# Side-chain replacements in a minibinder against a KH domain

The surface covered by the binder joined a stretch of β-sheet to neighboring helices and a short loop, with exposed aromatic rings among many lysines. It belonged to a KH type-2 domain-containing protein from unclassified Candidatus Pelagibacter, and the binder was a helical chain of 73 residues. Every structure and outcome here was computed, and none was measured in a laboratory.

Target sequence: MSKSKFFAEITREAIFRFTNQEIPYQTNVITQKVIRTKSVKIYQNLVVKNKNQQRIIIGKSGKMLKLIGQYSRKQLEEILKSKVHLFLNVIVGN

Starting binder: SEEEEEEEEEAERLLKEIKKLAREVIAKSGDPDLAEFVRAGVEQLANSRAEGSELLNQLYSMLDQLEDFLADQ

Computed backbone of the complex, before any changes:
Amino acid sequence: MSKSKFFAEITREAIFRFTNQEIPYQTNVITQKVIRTKSVKIYQNLVVKNKNQQRIIIGKSGKMLKLIGQYSRKQLEEILKSKVHLFLNVIVGN
Amino acid sequence: SEEEEEEEEEAERLLKEIKKLAREVIAKSGDPDLAEFVRAGVEQLANSRAEGSELLNQLYSMLDQLEDFLADQ
Repeated sequence: MSKSKFFAEITREAIFRFTNQEIPYQTNVITQKVIRTKSVKIYQNLVVKNKNQQRIIIGKSGKMLKLIGQYSRKQLEEILKSKVHLFLNVIVGN
Repeated sequence: SEEEEEEEEEAERLLKEIKKLAREVIAKSGDPDLAEFVRAGVEQLANSRAEGSELLNQLYSMLDQLEDFLADQ
């Protein structure tokens, strides 16, 4: 499994933790960029099935996505032994 | 309606603040890949067909992520 796919699976696990089972299975997590300097910067697109799923993943005032991102970032920091900046966009796809 | 006008006004304020913070993030990072990613995200929001509270939630999410990045610098 490539590093990009591995990082995406960590975020998928966070989505599974905070949403219901259908949303994680219908969400494709794509690692767009990984930049390693003093910290690790990871940019991921969360491609969801429709606007309703986008609304759920983002949550009121963006709070659901914040929880997802914080959990994923914490797991990634533990694995990589480095400070991680995780940036997430939620995109409606096919 | 009056509620829809308030939401549109708030969305305009948030988008302006997001654009301002995005420029700060890009300038402080000195990273062209981060700049491209952030600009693409902001452009998607500016061209979004989402309306009302759905748009506001997207704007709040972007704002929060930019603020968190700047706080970590």

## Step 1: D64I

Asp64, in the binder's third helix, rested against the target's Lys66. Isoleucine left predicted affinity about the same. The variant could not be placed reliably on the target, so its contacts offered no explanation, and the starting design was kept.

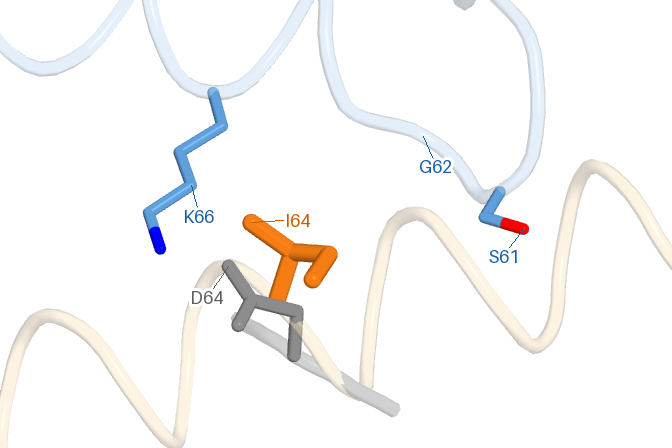
D64I beside the target's Ser61, Gly62 and Lys66, with the old side chain gray, the new one orange and target residues blue. Dashes in these pictures mark polar contacts in a single prediction; the text counts only contacts that most of the models share.

## Step 2: F69L

Further along that helix, Phe69 lay against the target's His85. Leucine was predicted to be tolerated. It touched both His85 and Phe87 of the target, suggesting that a nonpolar side chain could serve without a ring. With no clear gain, phenylalanine stayed.

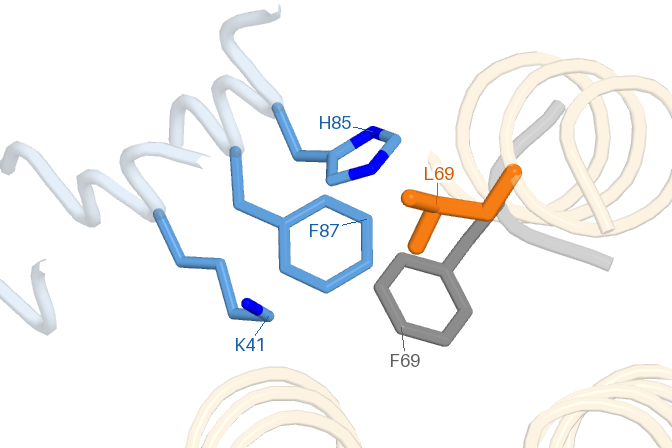
F69L with the target's Lys41, His85 and Phe87.

## Step 3: R49Y

The binder's loop residue Arg49 only grazed the target's Lys51. With tyrosine there, the modelled interaction was essentially unchanged. Its binding geometry was too uncertain to interpret, and the replacement was dropped.

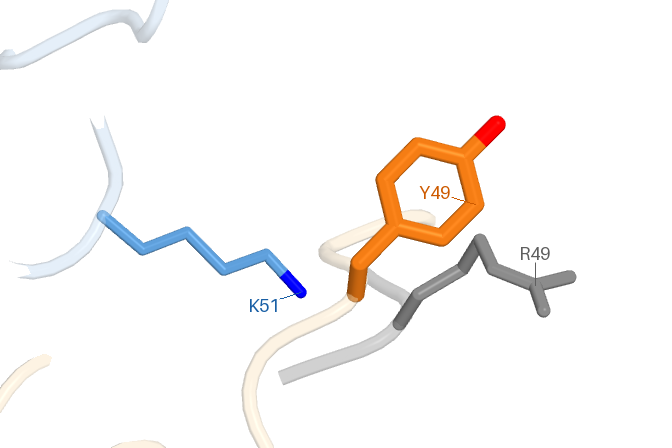
R49Y, overlaid on the earlier design's pose, near the target's Lys51.

## Step 4: F37I

Phe37, in the binder's second helix, sat on the target's Tyr43 and Phe87. Isoleucine made little difference to predicted affinity. It reached only Tyr43, but new contacts elsewhere, including a hydrogen bond from binder Asp72 to target His85, may have compensated. The starting design remained the best so far.

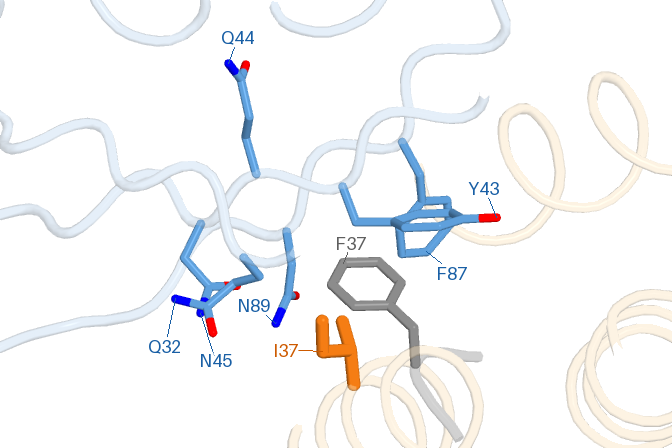
F37I with target residues including Tyr43, Phe87 and Asn89.

## Step 5: D72R

Near the binder's C-terminus, Asp72 formed a salt bridge with the target's Lys83 and touched His85. Reversing its charge was predicted to boost binding greatly, and this became the best design so far.

Arg72 paired with the target's Glu77, donated a hydrogen bond to the backbone of Val84, and bonded to Lys83 through its own backbone. The pose shifted, and binder Asp31 gained a salt bridge with target Lys41. Arginine's reach and hydrogen-bond donors probably outweighed the cost of lying against the target's positively charged Arg73.

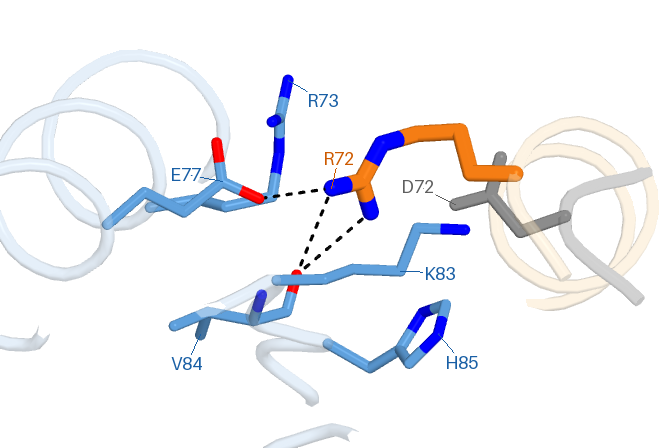
D72R among the target's Arg73, Glu77, Lys83, Val84 and His85.

## Step 6: N57D + S61A

In the third helix, binder Asn57 touched the target's Gly59 and Lys60 and hydrogen-bonded to the backbone of target Ser61. The binder's own Ser61 only brushed the target's Ile58, Gly62 and Leu65. Predicted affinity increased, and both replacements were carried forward.

In a shifted pose, Asp57 kept the backbone bond and the Lys60 contact, while Ala61 settled against target Leu65. A carboxylate plausibly suited the lysine-bearing loop, and a methyl group the leucine, but neither could be credited separately.

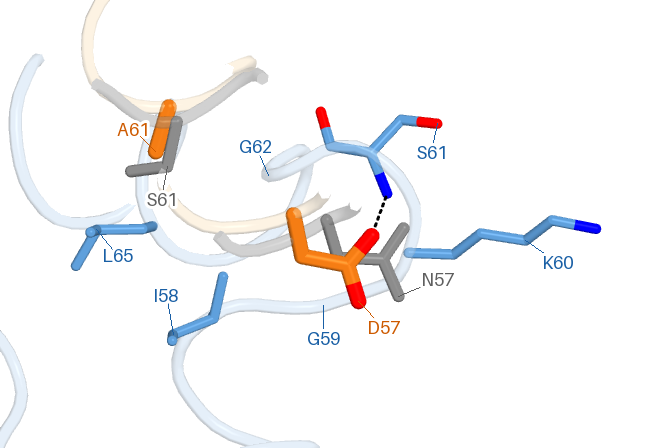
N57D + S61A beside the target's Ile58 to Gly62 and Leu65.

## Step 7: D57E

Binder Asp57, which held the target's Lys60 and Ser61 backbone, was lengthened to glutamate. The modelled interaction got much weaker. Glu57 lost both contacts and leaned on target Ile58. Since the charge was unchanged, the extra methylene probably carried the carboxylate out of bonding position. Aspartate was retained.

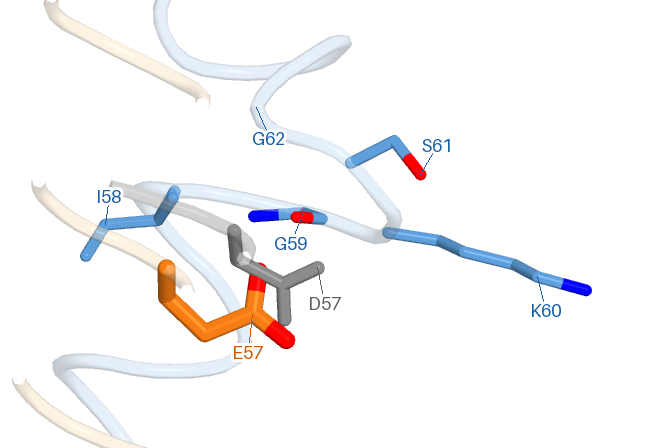
D57E beside the target's Ile58, Gly59, Lys60, Ser61 and Gly62.

## Step 8: L34R

Leu34, in the binder's second helix, nestled against the target's Lys41 and His85. Arginine was predicted to be severely damaging and was discarded. It hydrogen-bonded to target Tyr43 but brought positive charge close to Lys41. The pose moved and binder Asp31 lost its salt bridge to that lysine, making repulsion a likely cause.

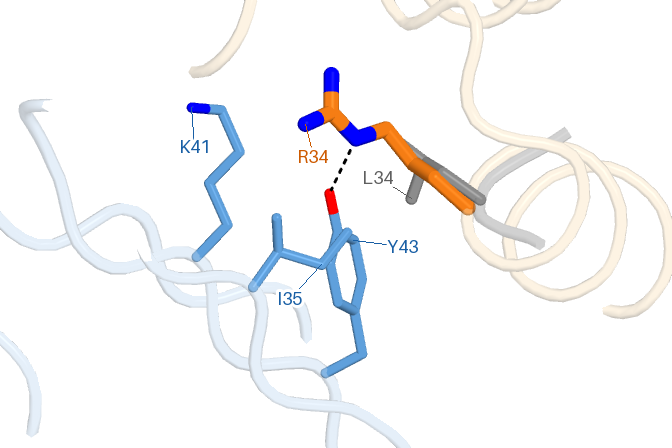
L34R with the target's Ile35, Lys41 and Tyr43, the old binder overlaid on the new pose.

## Step 9: F37L

By now binder Phe37 touched the target's Lys41, Ile42, Tyr43, His85 and Phe87. With leucine, predicted affinity held roughly level. Only the Tyr43 contact survived, but salt bridges from binder Asp33 to target Lys33 and binder Asp64 to target Lys66 may have offset the loss. Leucine was not adopted.

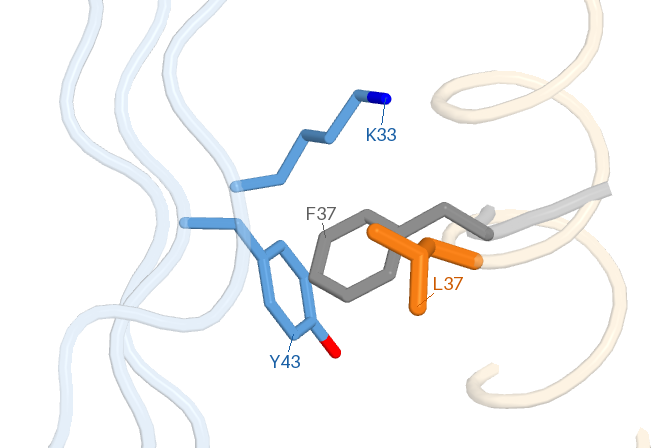
F37L with the target's Lys33 and Tyr43, the old binder overlaid on the new pose.

## Step 10: D33T + F37E

In the second helix, binder Asp33 touched the target's Thr37 and Lys41, while binder Phe37 covered the patch around target Tyr43 and Phe87. Together the replacements were predicted to diminish binding sharply, and both were rejected. No dependable pose emerged. Putting a carboxylate on aromatic rings could have been costly, as could removing an acid near lysines, but the effects were inseparable.

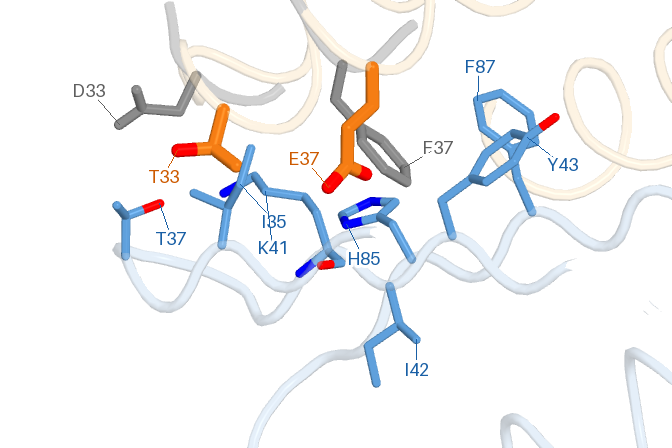
D33T + F37E, overlaid on the earlier design's pose, with target residues including Thr37, Lys41, Tyr43 and Phe87.

## Step 11: M62W

Met62, in the binder's third helix, contacted the target's Phe87. Tryptophan was predicted to be tolerated, without clear benefit. It lay against target Asn89 instead, and the shifted pose seemed to trade one set of contacts for another. Methionine stayed.

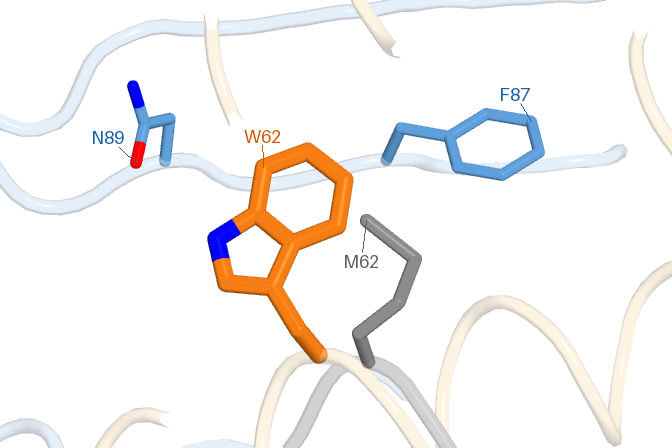
M62W with the target's Phe87 and Asn89.

## Step 12: D33E

Binder Asp33, still against the target's Thr37 and Lys41, was extended to glutamate. The modelled interaction got stronger, giving a new best design so far. Glu33 formed a salt bridge with target Lys33 and lay along Ile35 and Tyr43, while binder Asp64 paired with target Lys66. The longer chain probably let it cover the sheet while reaching the lysine.

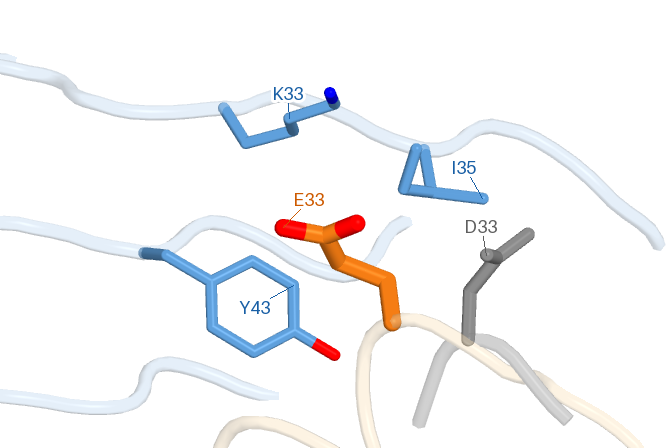
D33E with the target's Lys33, Ile35 and Tyr43, the old binder overlaid on the new pose.

## Step 13: E54S

Glu54, early in the binder's third helix, had a salt bridge to the target's Lys51 and rested on Arg55. Predicted affinity decreased with serine, which was not kept. Ser54 hardly reached the target's Arg55 and Ile58, and binder Glu33 slipped away from target Lys33 and Ile35. Poorer packing and the shifted pose may have been responsible.

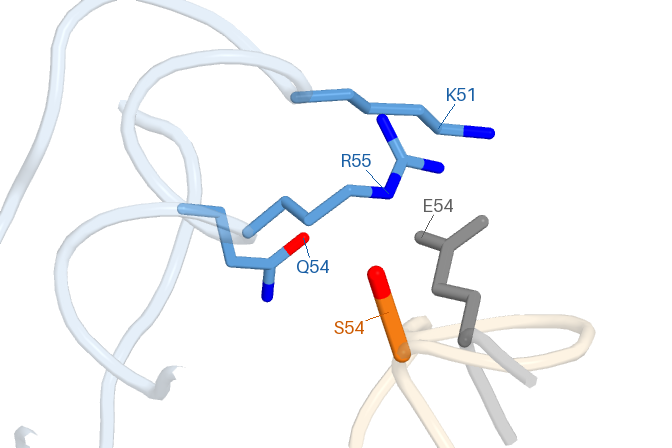
E54S near the target's Lys51, Gln54 and Arg55.

## Step 14: F37W

Binder Phe37, at this point on the target's Tyr43 and Phe87, was replaced by tryptophan. This was predicted to be advantageous and was carried forward. Trp37 kept both contacts and added target Asn89. The broader ring likely covered more of the sheet, whereas isoleucine and leucine had reached only Tyr43 and merely matched phenylalanine.

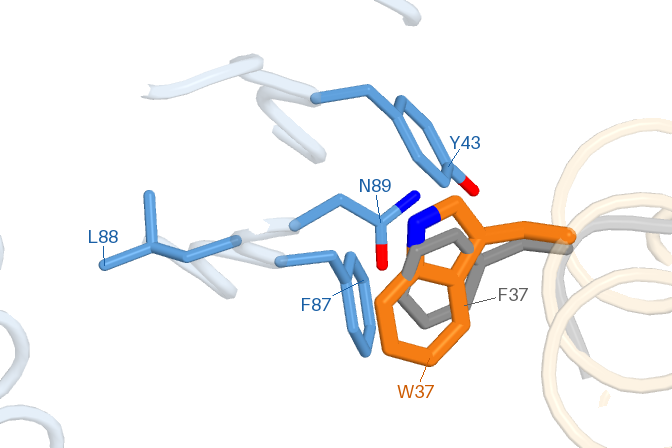
F37W with the target's Tyr43, Phe87, Leu88 and Asn89.

## Step 15: E54A

In the best design so far, binder Glu54 touched only the target's Arg55. Alanine left the modelled interaction much as it was, so glutamate stayed. Ala54 preserved the contact that serine had nearly lost in an earlier background, suggesting that packing, and perhaps helix stability, mattered more here than charge.

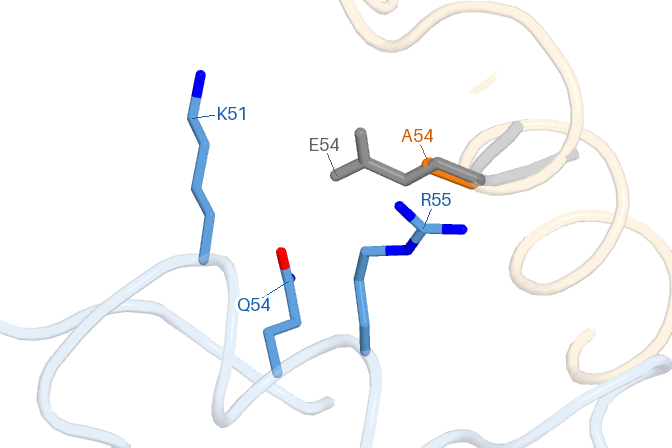
E54A near the target's Lys51, Gln54 and Arg55.

## Step 16: D57S + R72D

Binder Asp57 engaged the target's Lys60 and Ser61, while Arg72 bonded to the target's Glu77, Lys83, Val84 and His85. Predicted affinity decreased steeply, and the pair was discarded. Ser57 hydrogen-bonded to the backbone of target Gly59 and Ser61 but left Lys60. Asp72 regained the Lys83 salt bridge and gave up Glu77 and Val84. Step 5 suggested that losing arginine explained much of the decline, although serine's share was unknown.

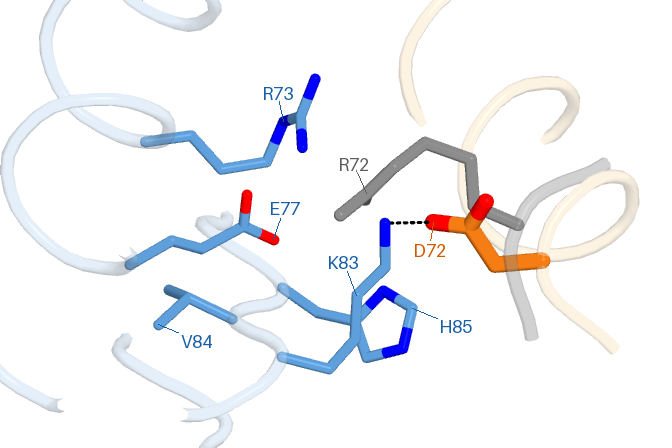
R72D, from the D57S + R72D pair, among the target's Arg73, Glu77, Lys83, Val84 and His85.

## The final design and the target's preferences

The best design overall came from step 14 and carried D33E + F37W + N57D + S61A + D72R. Its interface was modelled with confidence, and its predicted affinity was far above that of the start.

Final binder: SEEEEEEEEEAERLLKEIKKLAREVIAKSGDPELAEWVRAGVEQLANSRAEGSELLDQLYAMLDQLEDFLARQ

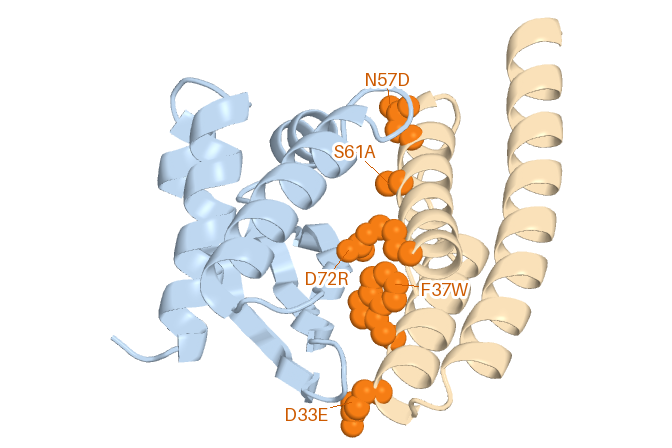
The final complex, with the target pale blue, the binder pale orange and side chains differing from the start as orange spheres.

The predictions favored arginine at binder position 72, reaching the target's Glu77 and Val84 backbone, and a broad aromatic ring at 37, over the target's Tyr43, Phe87 and Asn89. Nonpolar binder residues at 34 and 69 completed that patch. Acids suited the lysine-rich rim, but length mattered: glutamate at binder position 33 for target Lys33, and aspartate at 57 for the target loop, adopted together with alanine at 61. Binder Asp31 and Asp64 added salt bridges to the target's Lys41 and Lys66.

The predictions argued against arginine at binder position 34, glutamate at 57, serine at 54, and the pairs D33T + F37E and D57S + R72D. Overall they favored matching each side chain's reach and charge to its immediate neighbors, even where that meant placing arginine on a largely positive surface.